# Side-chain swaps in a minibinder against a Hydrogenobaculum DUF4911 protein

Target, a DUF4911 domain-containing protein from unclassified Hydrogenobaculum: MRKSDLKVVIKLSKEGELLILDAIITGAPNRLGLTRTRPYDKKTLEILTTDFQINDLMEFVETLKPYFSIESVEIEQ

Starting binder, 90 residues: SYSPVDIILAALKGVTKDEDFSEPAAEALKKFVKHIKEELEKKAEEEGDEKAKKIAELLEEILEILEKNGKDPEKAKKKIKEVLEKLKAI

Co-folded model of the target and the binder:
Amino acid sequence: MRKSDLKVVIKLSKEGELLILDAIITGAPNRLGLTRTRPYDKKTLEILTTDFQINDLMEFVETLKPYFSIESVEIEQ
Amino acid sequence: SYSPVDIILAALKGVTKDEDFSEPAAEALKKFVKHIKEELEKKAEEEGDEKAKKIAELLEEILEILEKNGKDPEKAKKKIKEVLEKLKAI
């Protein structure tokens, strides 16, 4: 059974890109999730989303991959 | 879904409001804006898209601001806000 609350974790390899990626996802017109950052890790973006939105979020992230130094994109249970 | 124009507007709006805009963020923004500008220039050439051409010209202004003010992110941010208002008008 899928949870209604899901977390997508994006890890970047370069400092500086996180703020730009965060701004793009936050500005998404369909509100694909709620972003979280960590004060001690300037290369990790967490996105709290739902099973209703996860597929749209993952498709959107795929379109962003050419612009950012993404090391990994993982869905946490 | 987002168009390249929607993506660049979201990025610029968010970045210009952020207190953590730094030299690494400014360098990352420069690379990102250059990528989008080149995509829009291709669209303008291949499709005769005058809107894409005008947007690409404004993105060139942003690249110039970032180049000249890369060591002063707050000054760059203020100048980018002025160009963002022009982008919104297109």

The site comprised a helical stretch of the target bearing L19, I20, A23, I24 and G27, the loops on either side (K14 to G16 and A28 to N30), and a patch formed by F60, L64, P66, Y67 and F68. The binder met it with its first two helices and adjoining loops. All structures and effects on binding were computed, and none was measured. Each round applied swaps to the working design, the best binder up to that point. Swap positions always refer to the binder.

## Round 1

The verdict on S to Y at position 1 and P to T at position 24 was reduced predicted binding. The new tyrosine reached target T63, where serine had made no steady contact, and threonine lay against target E15 as proline had. These contacts did not explain the decline, and the swaps were dropped.

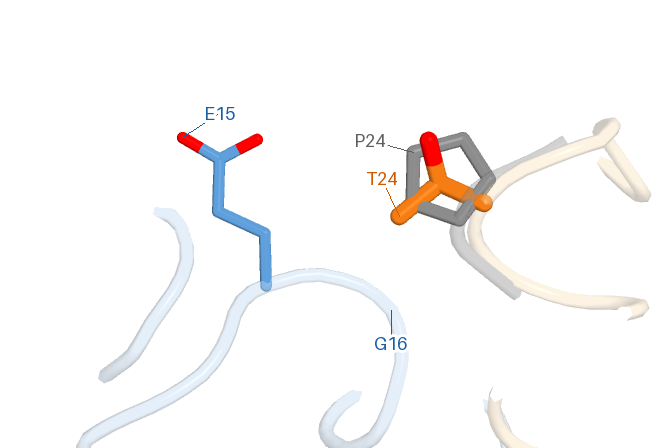
P to T at binder position 24 near target E15 and G16, with the old side chain gray, the new one orange and target residues blue. In every panel, a dashed line is a polar contact in that particular model; the text goes by what most predictions agree on, which may be fewer bonds.

## Round 2

The variant with A to F at position 11, D to R at position 20 and F to Y at position 32 lost much of its predicted affinity. Binder F32 had nestled among target I20, I24, Y67 and F68, whereas tyrosine retained only Y67. The larger residue at 11 added target I20 to its contact with I24, arginine leaned on target L19, and the pose shifted. Extra bulk or a hydroxyl may have fitted this greasy surface poorly.

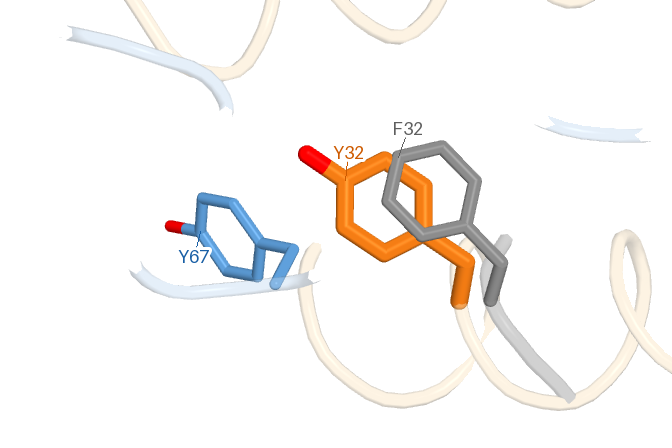
F to Y at binder position 32 beside target Y67, with the old binder superposed on the new pose.

## Round 3

With A to I at position 28 and H to L at position 35, predicted engagement of the target persisted essentially unchanged. Isoleucine kept target G16 and traded E17 for I20, while leucine kept target Y67 but gave up P66. Binder V15 also left target L19 and I20, so gains and losses may have cancelled. Neither swap was kept.

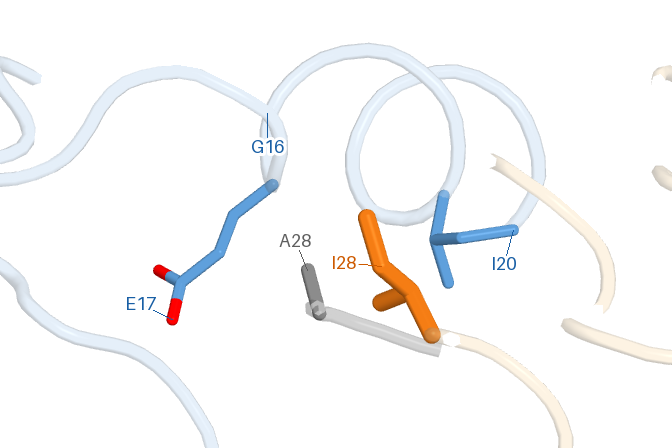
A to I at binder position 28, with target G16, E17 and I20.

## Round 4

The short version for I to L at position 7 and H to M at position 35 was better predicted binding. Leucine held target F60 and L64 and exchanged I24 for Y67. Methionine stayed on target Y67 without histidine's contact to P66, and binder F21 came to rest on target L19. Flexible nonpolar side chains plausibly suited the surface around Y67, although their separate contributions were unresolved. Both swaps entered the working design.

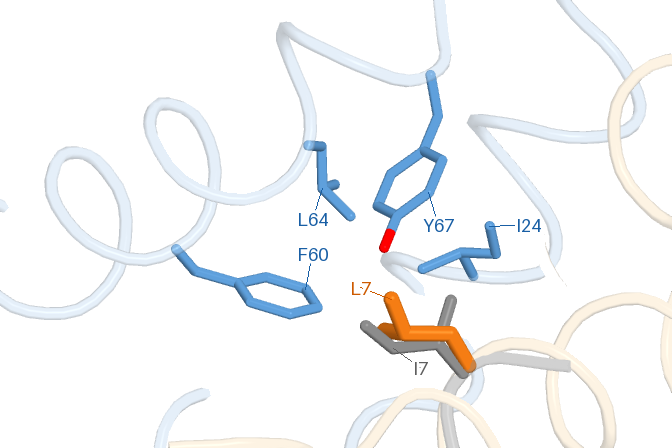
I to L at binder position 7, with target I24, F60, L64 and Y67.

## Round 5

Next to the working design, the variant with Y to I at position 2, A to S at position 11 and F to D at position 21 was predicted to bind far worse. Binder Y2 had covered target A28, P29 and F60 and hydrogen-bonded to the P29 backbone. Isoleucine lost A28 and that bond, while reaching target T63. Serine put a hydroxyl beside nonpolar target I24, and aspartate abandoned target L19, as did binder V15 and D18. Uncovering that leucine was one possible cost.

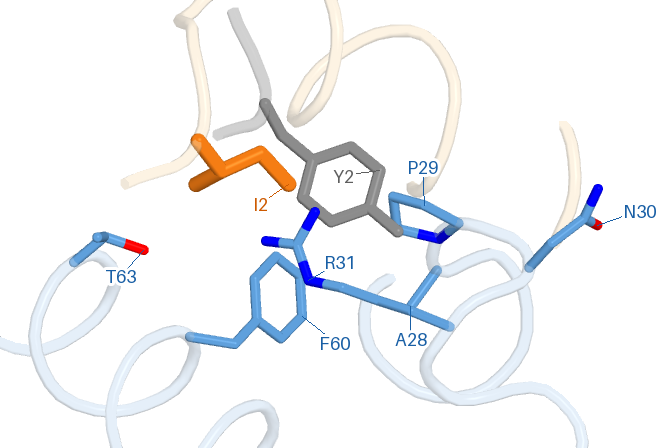
Y to I at binder position 2, with target A28 to R31, F60 and T63.

## Round 6

The variant with S to E at position 1, A to I at position 28 and F to L at position 32 was expected to bind about as well as the working design. Glutamate sat near the like charge of target E59, isoleucine moved from target G16 and E17 to I20, and leucine retained only target Y67. Isoleucine may have covered for the missing ring at I20, and binder Y2 gained a hydrogen bond to target R31. The working design stayed as it was.

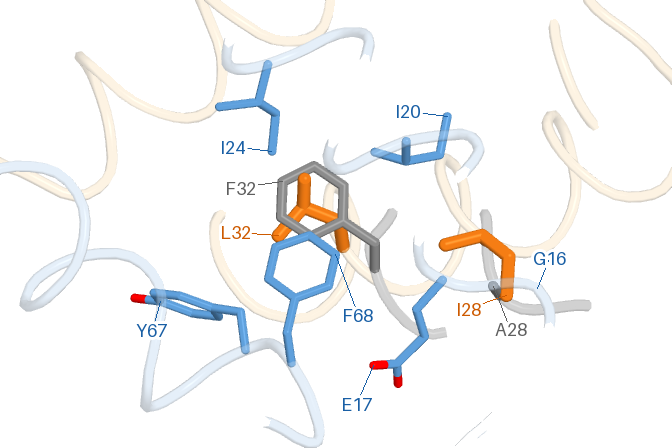
F to L at binder position 32 and A to I at 28, with target G16, E17, I20, I24, Y67 and F68.

## Round 7

The verdict on Y to I at position 2, A to M at position 11 and D to Q at position 20 was sharply reduced predicted binding. Isoleucine touched only target F60, and glutamine made no steady contact. Methionine spanned target I20 and I24, while binder L7 left target F60 and L64 and binder A10 left target G27. A long side chain at 11 may have displaced the first helix. A new salt bridge from binder K31 to target E17 did not make up the loss.

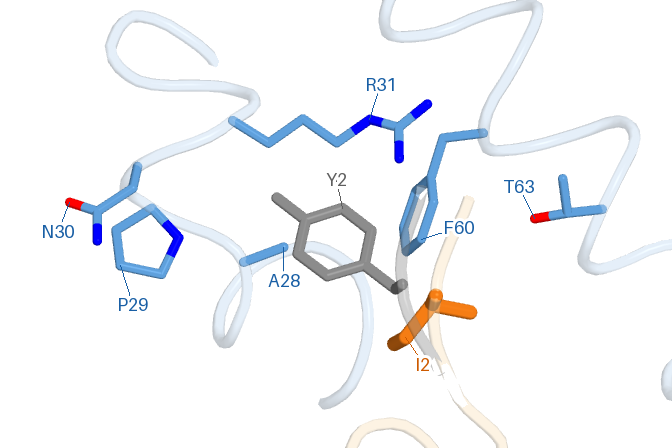
Y to I at binder position 2, shown against target A28 to R31, F60 and T63.

## Round 8

The variant with P to V at position 24 and E to D at position 39 roughly kept its predicted affinity. Valine left target E15 and only grazed L19. The shorter aspartate preserved the hydrogen bond to target Y67 but no longer lay against it, suggesting that either acid could serve here. Neither swap was adopted.

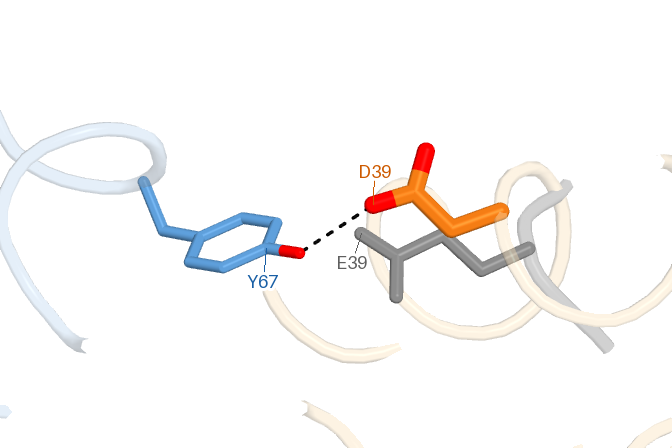
E to D at binder position 39, with target Y67.

## Round 9

With Y to A at position 2, A to F at position 25 and F to I at position 32, predicted engagement waned steeply. Alanine scarcely reached target F60, and isoleucine held target I20 and F68 but lost I24 and Y67. The ring at 25 added target I20 to L19, yet binder L7, A10 and A11 each lost a contact. Shrinking both aromatic residues probably removed more than the new ring supplied.

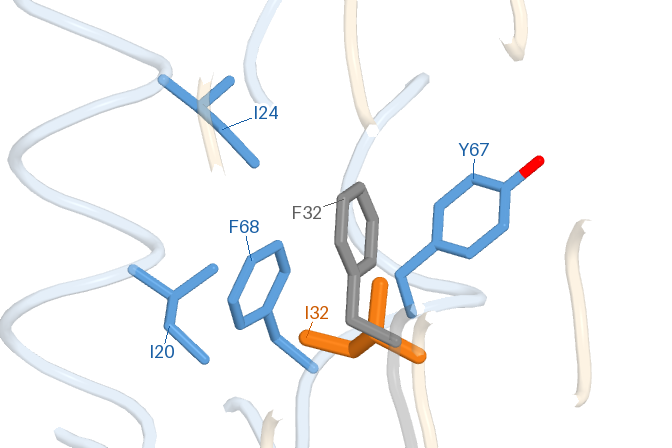
F to I at binder position 32, with target I20, I24, Y67 and F68.

## Round 10

The short version for Y to L at position 2, A to F at position 11 and D to I at position 18 was much worse predicted binding. Leucine retained only target F60. Phenylalanine spread across target I20, A23 and I24, and isoleucine added target A23 to L19. However, binder L7 left target F60, and binder V15 and F21 left target L19. As in rounds 2 and 7, enlarging position 11 added local contact while neighbours lost theirs, consistent with limited room.

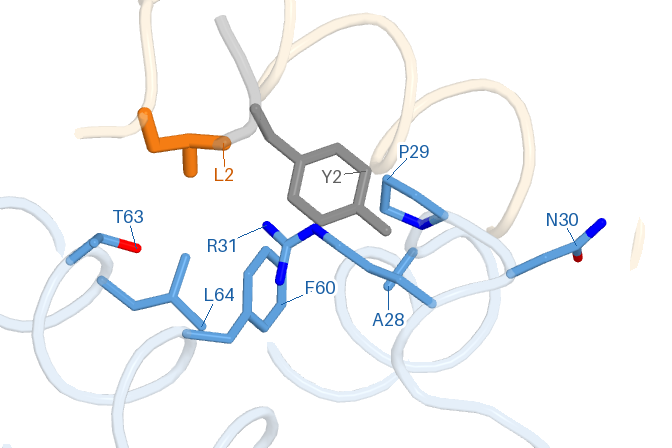
Y to L at binder position 2, with target A28 to R31, F60, T63 and L64.

## Round 11

Against the working design, the variant with L to N at position 7 and D to L at position 18 was predicted to bind worse. Asparagine kept target L64 and hydrogen-bonded to T63, but lost F60 and Y67. Leucine at 18 added target A23, while binder V15 and F21 slipped off target L19. A polar amide was probably a poor substitute for leucine among the aromatic rings.

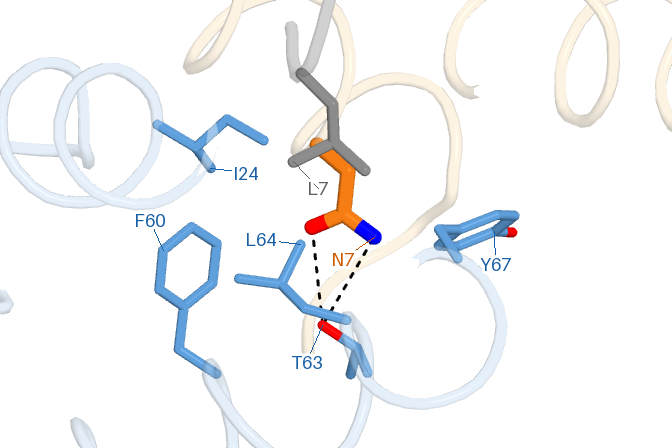
L to N at binder position 7, with target I24, F60, T63, L64 and Y67.

## Round 12

The variant with F to D at position 21 and F to H at position 32 was expected to bind far less avidly than the working design. The model could not place it reliably, so its contacts were unknown. The replaced rings had covered target L19 and the I20, I24, Y67 and F68 cluster, respectively, and making both positions polar plausibly weakened hydrophobic burial.

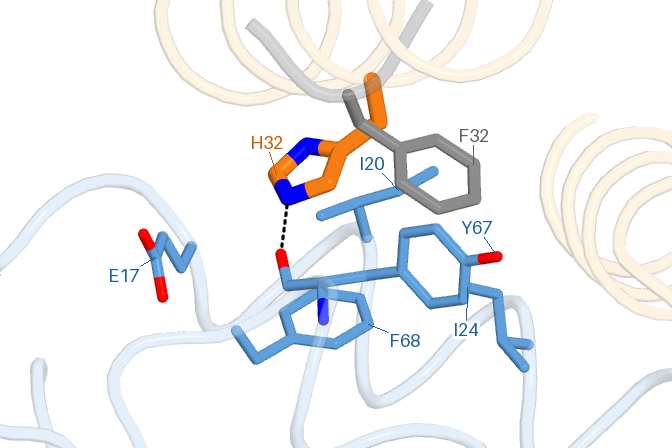
F to H at binder position 32, with target E17, I20, I24, Y67 and F68.

## Round 13

The verdict on G to Y at position 14 and P to D at position 24 was greatly reduced predicted binding. Glycine had just brushed target A23, whereas tyrosine lay on A23 and T26. Aspartate left target E15, binder F21 lost target L19, and binder A28 lost target G16. Crowding at 14 or an acid near the target's glutamates could have been responsible.

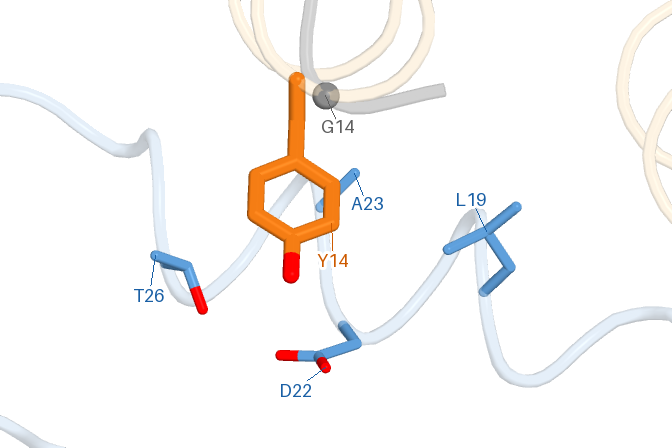
G to Y at binder position 14, with target L19, D22, A23 and T26.

## Round 14

The variant with V to T at position 15, D to S at position 18 and S to D at position 22 gained predicted affinity. Threonine, similar in shape to valine, touched target I20 as well as L19. Serine maintained the L19 contact without a charge, and position 22 still had no steady partner. Moving an acid away from that nonpolar leucine may have helped, though no swap was tested alone. All three were carried forward.

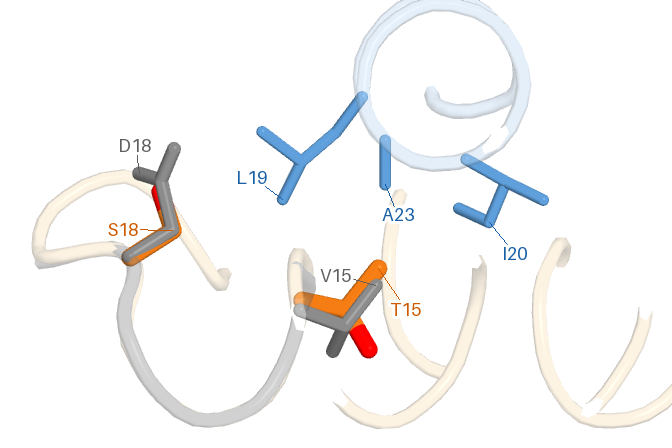
V to T at binder position 15 and D to S at 18, with target L19, I20 and A23.

## Round 15

With Y to L at position 2, K to R at position 31 and I to E at position 36, predicted engagement waned. Leucine kept target A28, P29 and F60 without the backbone hydrogen bond. Arginine formed a salt bridge with target E17 but, like lysine, remained near positive target K14. Glutamate hydrogen-bonded to target Y67 as binder E39 lost its own bond, and binder L7 left target L64 and Y67. The added polar contacts apparently did not repay the lost packing.

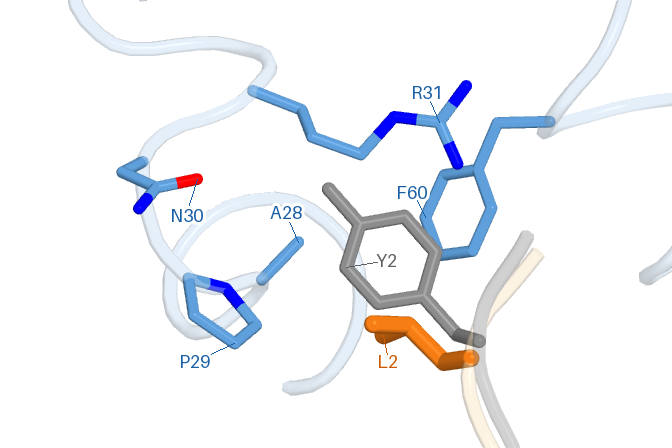
Y to L at binder position 2, with target A28 to R31 and F60.

## Round 16

The short version for Y to N at position 2, L to A at position 7 and F to I at position 21 was far worse predicted binding. Asparagine retained only target F60, alanine merely skimmed target I24 and L64, and isoleucine lost target L19. Binder T15 and S18 also disengaged. Nonpolar cover was thus stripped from both ends of the site, a probable reason for the fall.

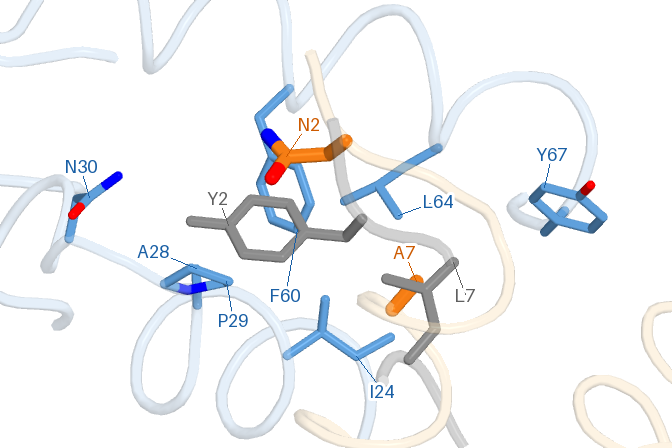
Y to N at binder position 2 and L to A at 7, with target I24, A28 to N30, F60, L64 and Y67.

## Round 17

Next to the working design, the variant with Y to P at position 2 and I to V at position 8 was predicted to bind better. Proline preserved target A28, P29 and F60 and added N30, while binder D6 settled against target P29. Position 8 had no steady contact before or after. Tyrosine's hydrogen bond was therefore dispensable in this setting, perhaps because a compact, rigid ring fitted the target loop closely. Both swaps joined the working design.

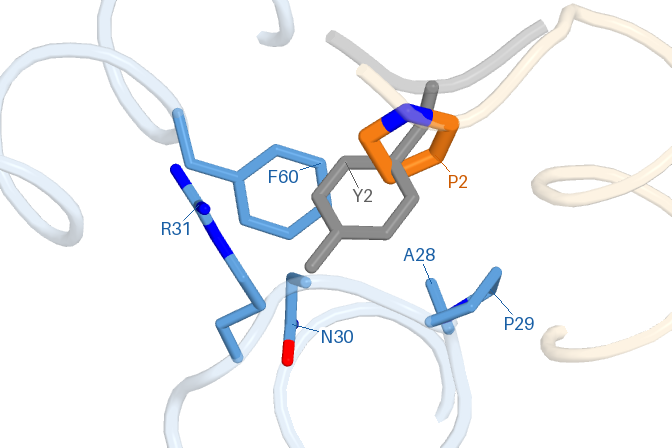
Y to P at binder position 2, with target A28 to R31 and F60.

## Round 18

The variant with L to M at position 7 and F to L at position 32 was predicted to bind less avidly than the working design. Methionine added target I24 and Y67 to F60 and L64, but leucine again held only Y67. Binder P2 lost target P29, and binder T15 lost target L19 and I20. Unlike round 6, there was no isoleucine at 28 to cover target I20, which might explain the different outcome.

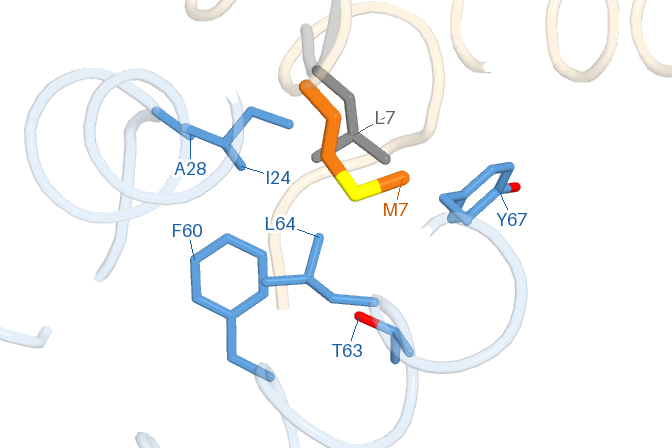
L to M at binder position 7, with target I24, A28, F60, T63, L64 and Y67.

## Round 19

The verdict on D to E at position 6 and F to H at position 32 was reduced predicted binding. Glutamate touched target P29 as aspartate had. Histidine retained target I20, I24 and Y67 but lost F68, and its smaller, more polar ring probably suited this cluster less well. The swaps were dropped.

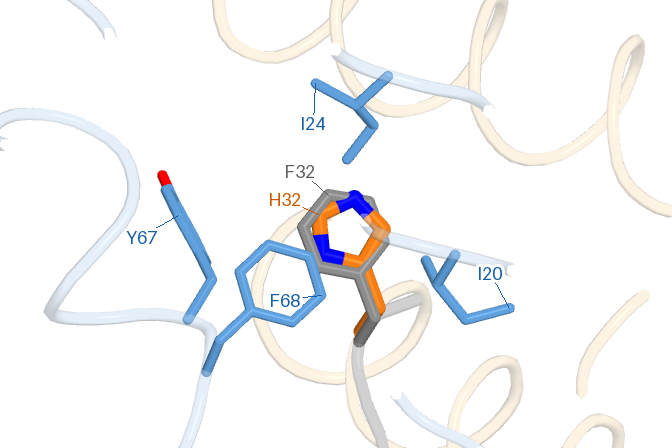
F to H at binder position 32, shown against target I20, I24, Y67 and F68.

## The final design and what the target favored

The best design came from round 17 and combined the swaps of rounds 4, 14 and 17. It was predicted to bind far better than the starting binder, with a confidently modelled interface.

Final binder: SPSPVDLVLAALKGTTKSEDFDEPAAEALKKFVKMIKEELEKKAEEEGDEKAKKIAELLEEILEILEKNGKDPEKAKKKIKEVLEKLKAI

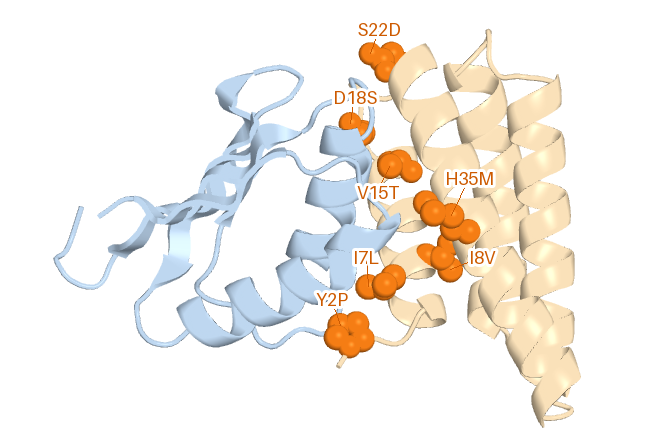
The final complex, with the target pale blue, the binder pale orange and side chains that differ from the start as orange spheres.

The predictions favored a close, mostly nonpolar fit, although swaps always came in groups and individual preferences remained inferences. Binder F32 bridged target I20, I24, Y67 and F68, and no variant replacing it improved. Leucine at binder position 7 suited target F60 and L64, and proline at 2 suited the target's A28 to N30 loop. Alanines at binder positions 10 and 11 lay close against the target helix. Around target L19, the favored combination was binder T15, an uncharged S18 and the F21 ring. Target Y67 was served by nonpolar binder M35 and I36, with an acid at 39 for a hydrogen bond.

The predictions disfavored variants with bulk at binder positions 11 or 14, serine at 11, a small or polar residue at 7, or loss of the ring at 21. Tyrosine or histidine at 32 and the tested residues other than proline or tyrosine at 2 also appeared only in variants that fared worse. Added salt bridges and hydrogen bonds brought no predicted gain where the existing nonpolar contacts gave way.